Changes to a nanobody against a helix-turn-helix domain protein

Target, a helix-turn-helix domain protein from Bacilli: MRNERLISLRNKKGLTQIEAAKQIGISCSMLAMMETGHRTGSYTTLKKVADFYEVSIDDLFDENFFEHQSRRTRENESA

Starting nanobody, numbered sequentially along its chain: QVQLQESGGGLVQPGGSLRLSCAASGTDEPLVILGWYRQAPGKERELVASIAFGGRAKYAESVEGRFTISRDNVKNTLYLQMNSLKPEDTAMYYCRDFAHESWGQGTQVTVSS

Computed backbone of the complex, before any changes:
Amino acid sequence: MRNERLISLRNKKGLTQIEAAKQIGISCSMLAMMETGHRTGSYTTLKKVADFYEVSIDDLFDENFFEHQSRRTRENESA
Amino acid sequence: QVQLQESGGGLVQPGGSLRLSCAASGTDEPLVILGWYRQAPGKERELVASIAFGGRAKYAESVEGRFTISRDNVKNTLYLQMNSLKPEDTAMYYCRDFAHESWGQGTQVTVSS
Repeated sequence: MRNERLISLRNKKGLTQIEAAKQIGISCSMLAMMETGHRTGSYTTLKKVADFYEVSIDDLFDENFFEHQSRRTRENESA
Repeated sequence: QVQLQESGGGLVQPGGSLRLSCAASGTDEPLVILGWYRQAPGKERELVASIAFGGRAKYAESVEGRFTISRDNVKNTLYLQMNSLKPEDTAMYYCRDFAHESWGQGTQVTVSS
């Protein structure tokens, strides 16, 4: 499930993923995976993202995160 | 590699209480988002509760008001306080670290009349 909170925060700043990742100090690949919901990110990565957008780590996850994780209990993403 | 170990399960009567613990090891960083799952015999594993780093919790409808998830970021430990237990709460309970997609081995909770 896409992380709509991360995508919205970036769009409000008018940044591409490449531009945002550079300013955050993480790889563009990592930011893209976090925005698609493919990766959650480590504490260190999420702290950098949260600090850049001037929000808390908890603010990086919207209310749909819980529902999405409930569906993943069947390991739908194993490949 | 993050390793998770659940404890605190047991046998209780309906209306009873249990407190589950999940100790994390293998990392020096705080874990970010943690959750408790359960799996009853013949059923699929279901998410019971999750808690974010700052303490914001979410619960499955079936347990809201009865279960409380909490965490200790210093000990890297996750808790589940289970009150007003019902027979349908009988299951193997697992903790999970969502960022590393790690699972514990589980602790059995049995609620029988």

Nothing was measured in the lab; every structure and every effect described here is a computer prediction.

1. The CDR3 mutant F98→W likely kept its engagement with the target steady. Phenylalanine had rested against target F65 and Q69, whereas tryptophan retained only Q69. Binder W103 picked up target T73 while binder L47 lost Q69, so the larger ring seemed only to trade contacts. The starting design remained the running best.

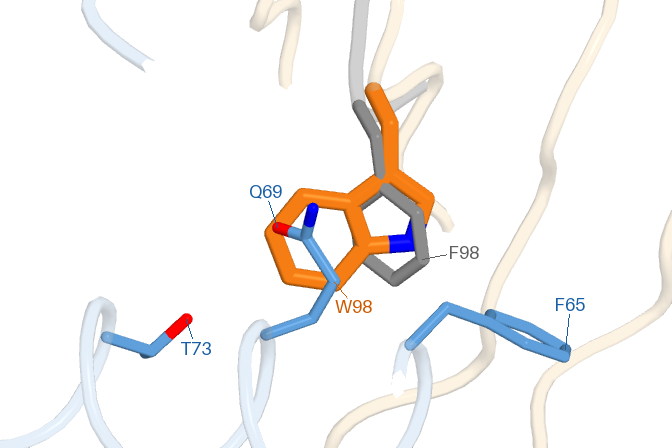
F98→W beside target F65, Q69 and T73, with the old side chain gray, the new one orange and target residues blue. Throughout, dashed lines are the polar contacts of just the one model drawn; only those that persist from model to model count as bonds in the text.

2. In terms of predicted binding, Y59→L in CDR2 was neither a gain nor a loss, and was not kept. The tyrosine had only grazed target F66, and leucine found no lasting partner. Neighbouring contacts shifted, but this position apparently contributed little.

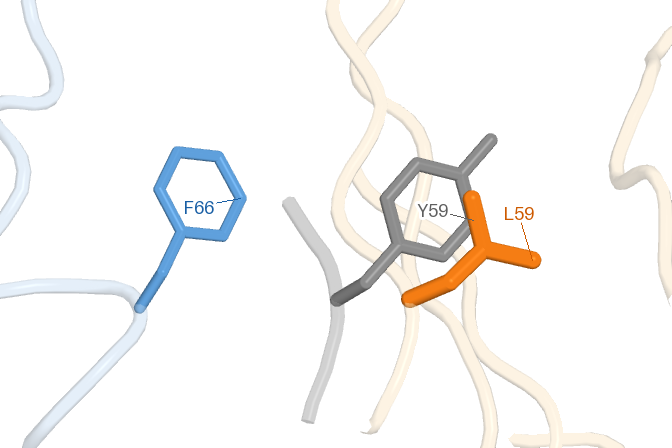
Y59→L with target F66.

3. Judged against the running best, A99→S in CDR3 conferred no appreciable change in predicted binding. Alanine had brushed the target's T40–G41 loop, and the serine hydroxyl added a hydrogen bond to the G41 backbone. That bond was evidently not enough, and alanine stayed.

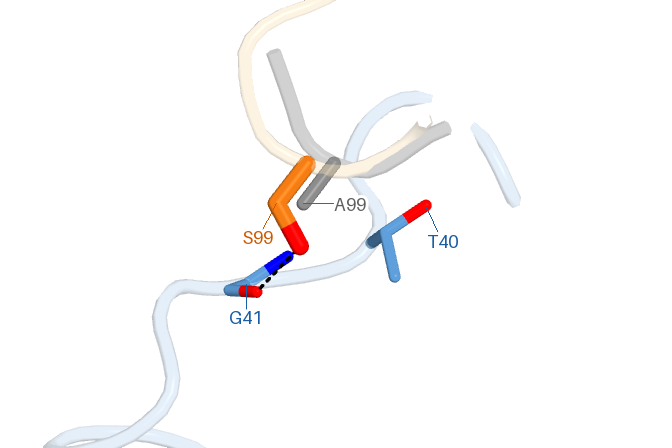
A99→S with target T40 and G41.

4. What E29→L in CDR1 and Y59→L in CDR2 did together was weaken predicted binding, and both were dropped. The mutant could not be placed reliably on the target. Glutamate had lain against target Y43 and hydrogen-bonded to T44, a bond that leucine's side chain cannot make. Since Y59→L alone had been neutral, position 29 was the likelier cause.

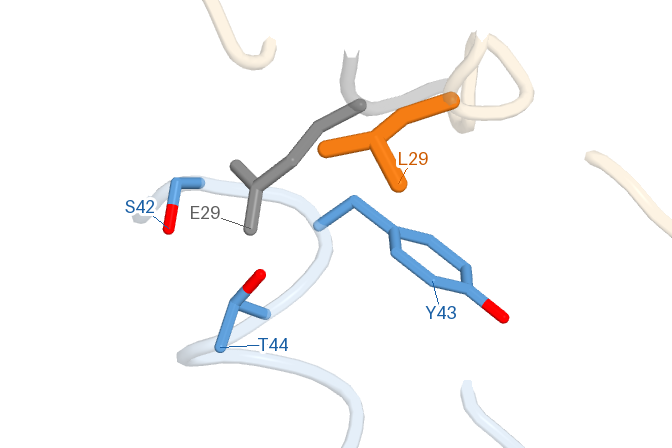
E29→L with target S42, Y43 and T44.

5. The CDR2 mutant S50→N likely held its engagement steady, and was set aside. Asparagine sat against target F66 just as serine had. Binder I33 swapped target F65 for F66, and other gains and losses appeared to cancel.

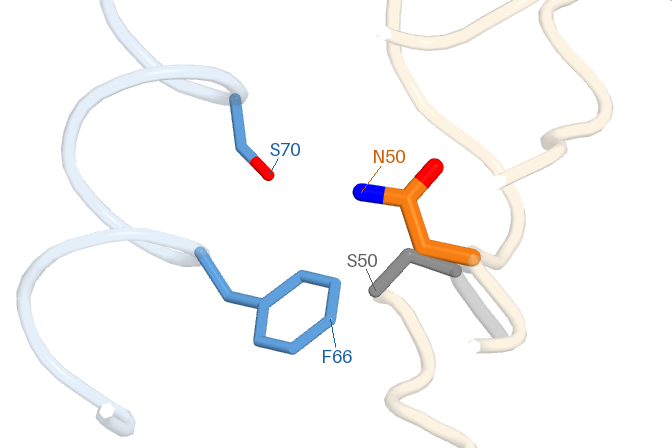
S50→N with target F66 and S70.

6. For predicted binding, V32→W with I33→F in CDR1 was a step backward, and neither was kept. Valine had nestled against target Y43 and L46, and isoleucine against F61 and F65. The mutant had no dependable docked position. Two aromatic rings may have overfilled this hydrophobic surface, though neither could be blamed individually.

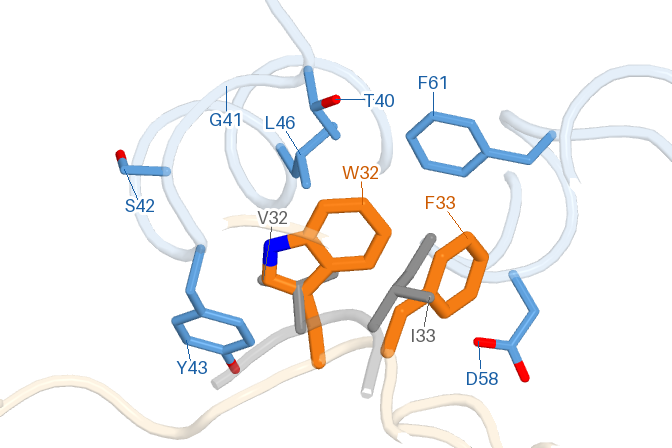
V32→W and I33→F with target T40, G41, S42, Y43, L46, D58 and F61.

7. Compared with the running best, R56→K in CDR2 left predicted binding about the same. Arginine had skimmed target D58, D59 and F61. Lysine preserved the positive charge, leaned on D58 and hydrogen-bonded to it through the backbone, but this closer approach brought no clear benefit. Arginine stayed.

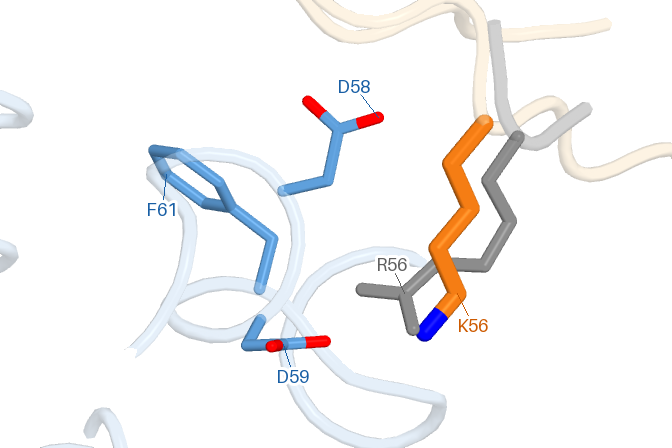
R56→K with target D58, D59 and F61.

8. The effect of A52→F with K58→R, both in CDR2, was to strengthen predicted binding, and this mutant became the running best. Alanine had reached only target D58, while phenylalanine also met F61, F65 and F66. At binder position 58, lysine's contact with target F66 gave way to an arginine hydrogen bond with the E63 backbone. Binder I33 and F98 also gained F66. Fuller burial of the aromatic patch and the new bond were both plausible contributors.

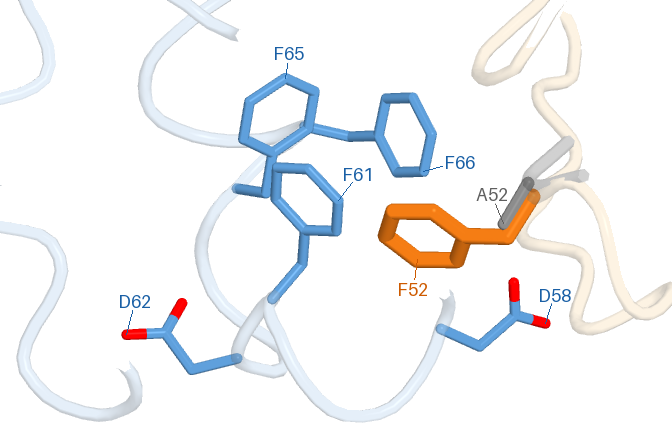
A52→F with target D58, F61, D62, F65 and F66.

9. The CDR2 mutant F52→M likely engaged the target about as well as the running best, and was not adopted. Methionine held target D58 and F61 but gave up F65 and F66. At this stage the ring's extra contacts appeared dispensable.

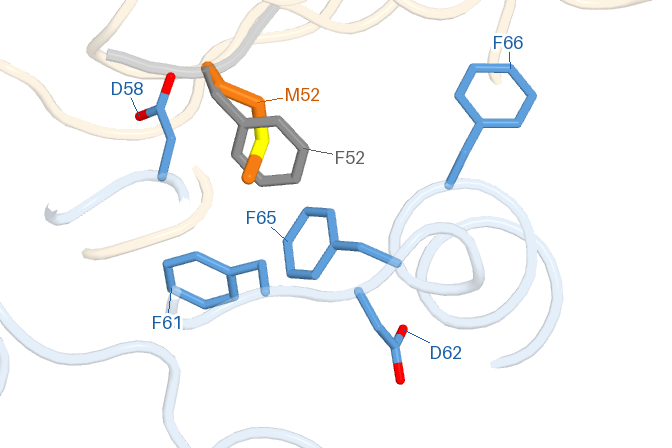
F52→M with target D58, F61, D62, F65 and F66.

10. In terms of predicted binding, E29→R in CDR1 was a step backward, so glutamate stayed. Arginine still hydrogen-bonded to target T44 but no longer lay against Y43. A hydrogen bond alone therefore seemed insufficient; glutamate's fit against the ring, its negative charge or both probably mattered.

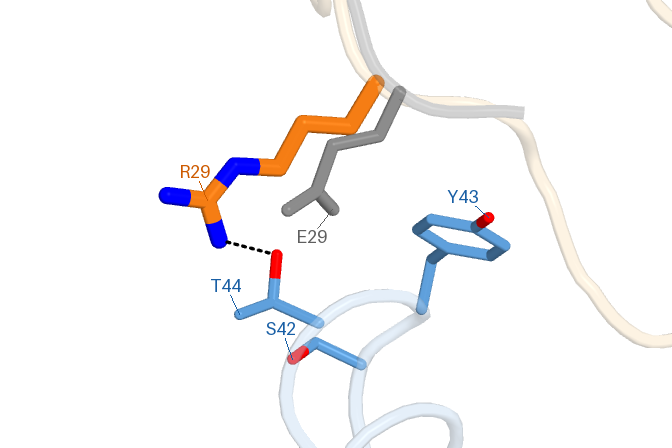
E29→R with target S42, Y43 and T44.

11. Judged against the running best, F98→L in CDR3 conferred no real change in predicted binding, and was not kept. Leucine retained target Q69 but lost F66, as did binder I33 and F52. Together with the tryptophan result, this suggested that position 98 tolerated hydrophobic side chains of several sizes.

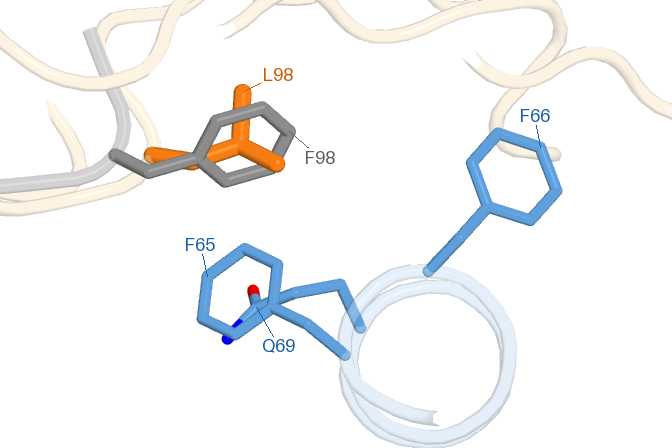
F98→L with target F65, F66 and Q69.

12. What F52→V in CDR2 and E101→R in CDR3 did to predicted binding was leave it much as it was, and neither was retained. Valine touched only target D58, abandoning the three phenylalanines. Position 101 stayed peripheral, grazing target R39 instead of R72. Binder R58 exchanged its hydrogen bond to the target E63 backbone for a salt bridge with that residue, perhaps offsetting the lost packing.

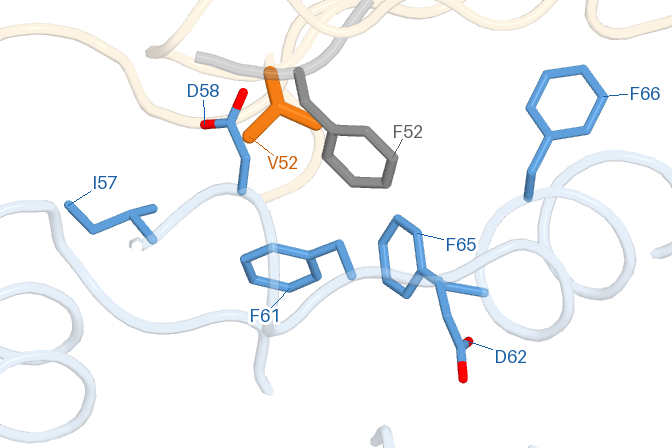
F52→V with target I57, D58, F61, D62, F65 and F66.

13. The CDR1 mutant I33→L likely engaged the target far more strongly, and became the running best. Leucine touched the same target residues as isoleucine: F61, F65 and F66. Elsewhere, binder Y37 and L47 gained target S70 and binder R58 settled against E63, while binder F52 lost F65. These contacts did not fully explain so large a gain. Leucine branches one carbon farther from the backbone, which may have seated it better among the rings.

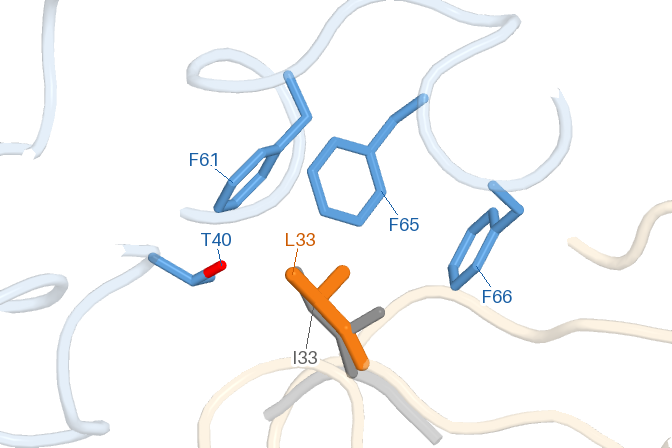
I33→L with target T40, F61, F65 and F66.

14. For predicted binding, L33→W in CDR1 with R96→L in CDR3 was a large step backward, and both were discarded. Tryptophan kept target F65 and F66 but exchanged F61 for Q69. Leucine at 96 touched target T73 without arginine's hydrogen bond, and binder Y37 and L47 lost their packing against S70. Excess bulk, the missing bond or both could have been responsible.

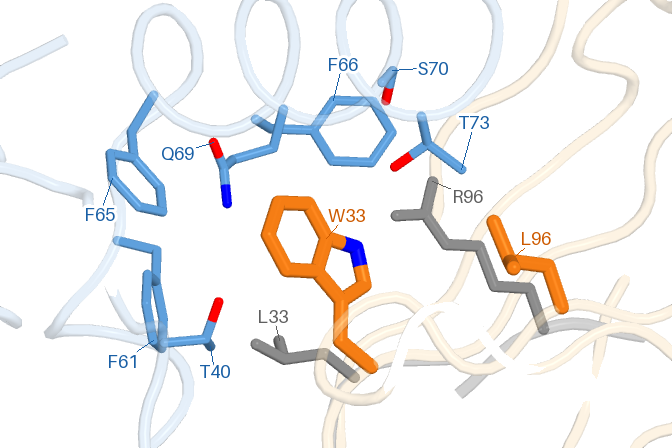
L33→W and R96→L with target T40, F61, F65, F66, Q69, S70 and T73.

15. Against a running best that now carried L33, F52→M in CDR2 conferred greatly diminished predicted binding, so phenylalanine stayed. Methionine kept target D58 and F66 but touched F61 in place of E63. Binder R58 lost its packing on E63, and binder Y37 moved from target S70 to T73. The same change had been neutral in mutant 9, suggesting that the fit around L33 depended on the rigid ring. A substitution's effect can depend on its neighbours.

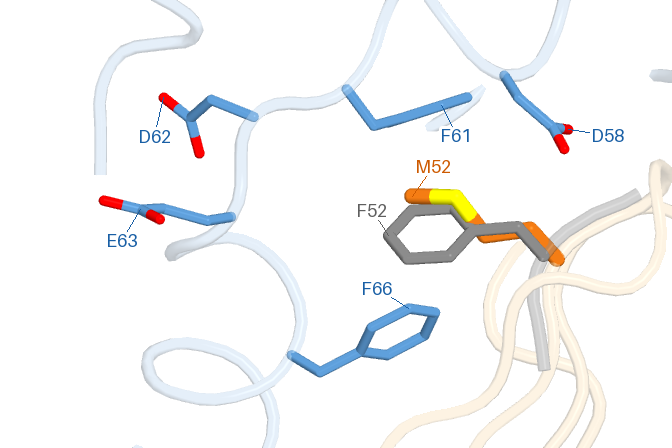
F52→M with target D58, F61, D62, E63 and F66.

16. What G54→S in CDR2 and A99→N in CDR3 did together was strengthen predicted binding, making this the running best. Serine kept glycine's backbone hydrogen bond to target D58 and added another from its hydroxyl, a good partner for a carboxylate. Asparagine preserved alanine's contact with target T40 and hydrogen-bonded to the G41 backbone. Either new bond, or both, might have supplied the gain.

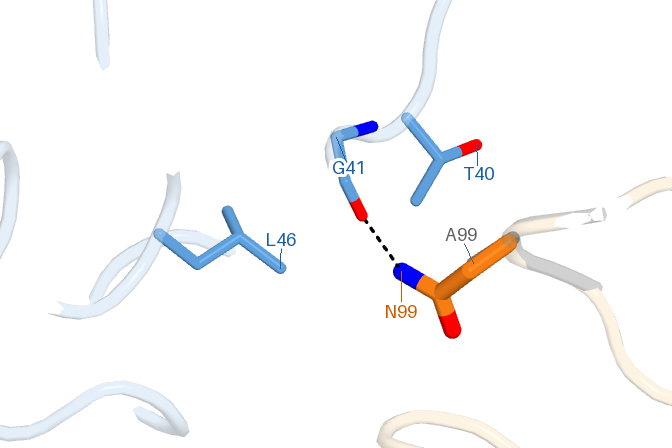
A99→N with target T40, G41 and L46.

17. The CDR2 mutant F52→E likely lost much of its engagement with the target, and was rejected. Glutamate still touched target D58 and F66, but it placed a negative charge close to D58, probably causing repulsion. Binder F53 also lost target I57, and binder Y37 lost its hydrogen bond to S70.

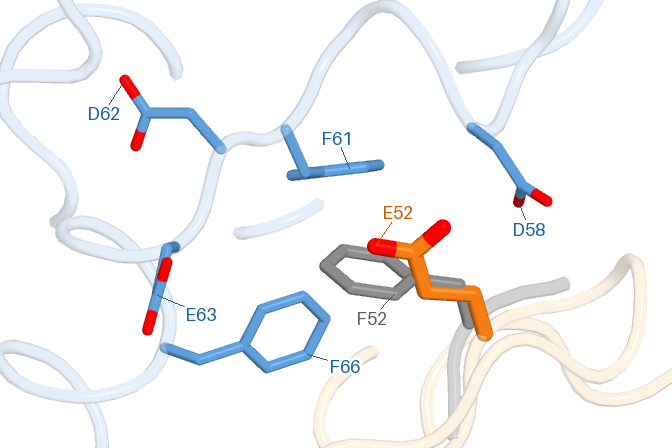
F52→E with target D58, F61, D62, E63 and F66.

18. In terms of predicted binding, N99→H in CDR3 was a step backward, and asparagine stayed. Histidine kept the hydrogen bond to the target G41 backbone but lay against G41 and S42 instead of T40. As with serine in mutant 3, the bond alone seemed insufficient, and holding T40 as well may have mattered.

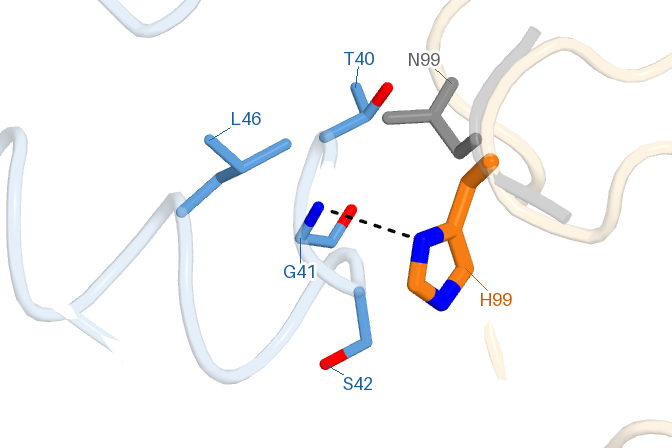
N99→H with target T40, G41, S42 and L46.

19. Judged against the running best, E29→D with L33→I in CDR1 conferred greatly diminished predicted binding, and neither was kept. No trustworthy bound arrangement emerged. Glutamate had touched target Y43 and hydrogen-bonded to both the side chain and backbone of T44, which the shorter aspartate may have struggled to reach. Isoleucine reversed the earlier gain among target F61, F65 and F66, so aspartate's own share remained uncertain.

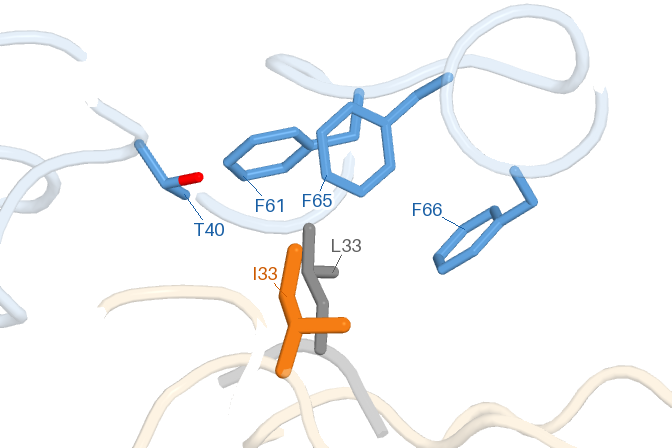
L33→I with target T40, F61, F65 and F66.

The overall best was mutant 16, which carried I33→L, A52→F, G54→S, K58→R and A99→N. It had a confidently modelled interface and was predicted to bind far better than the starting design.

Final nanobody: QVQLQESGGGLVQPGGSLRLSCAASGTDEPLVLLGWYRQAPGKERELVASIFFSGRARYAESVEGRFTISRDNVKNTLYLQMNSLKPEDTAMYYCRDFNHESWGQGTQVTVSS

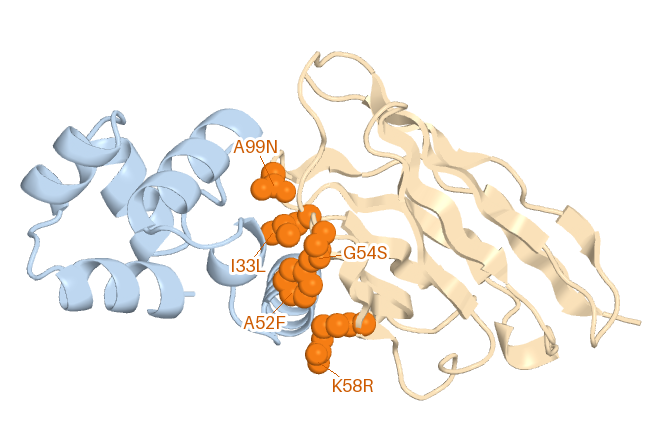
The whole final complex, with the target pale blue, the binder pale orange and side chains that differ from the start as orange spheres.

The predictions favored a binder that covered the target's F61, F65 and F66 with well-fitted hydrophobic side chains: leucine at 33 and, alongside it, phenylalanine at 52. Binder position 98 was more forgiving. At target Y43 and T44, they favored glutamate at binder position 29, with P30, V32 and F53 also resting on the tyrosine.

Around that core, the favored design offered polar partners. Binder S54 hydrogen-bonded to target D58, binder R56 and R58 formed salt bridges with E63, and binder N99 held T40 and G41. Along the target's helix, binder Y37, R96 and E44 met S70, T73 and R74, respectively.

The predictions disfavored a negative charge at binder position 52, methionine there once L33 was present, arginine at 29 and histidine at 99. Large aromatics at 32 or 33, leucine or aspartate at 29, and leucine at 96 also looked risky, although each was tried only alongside another change.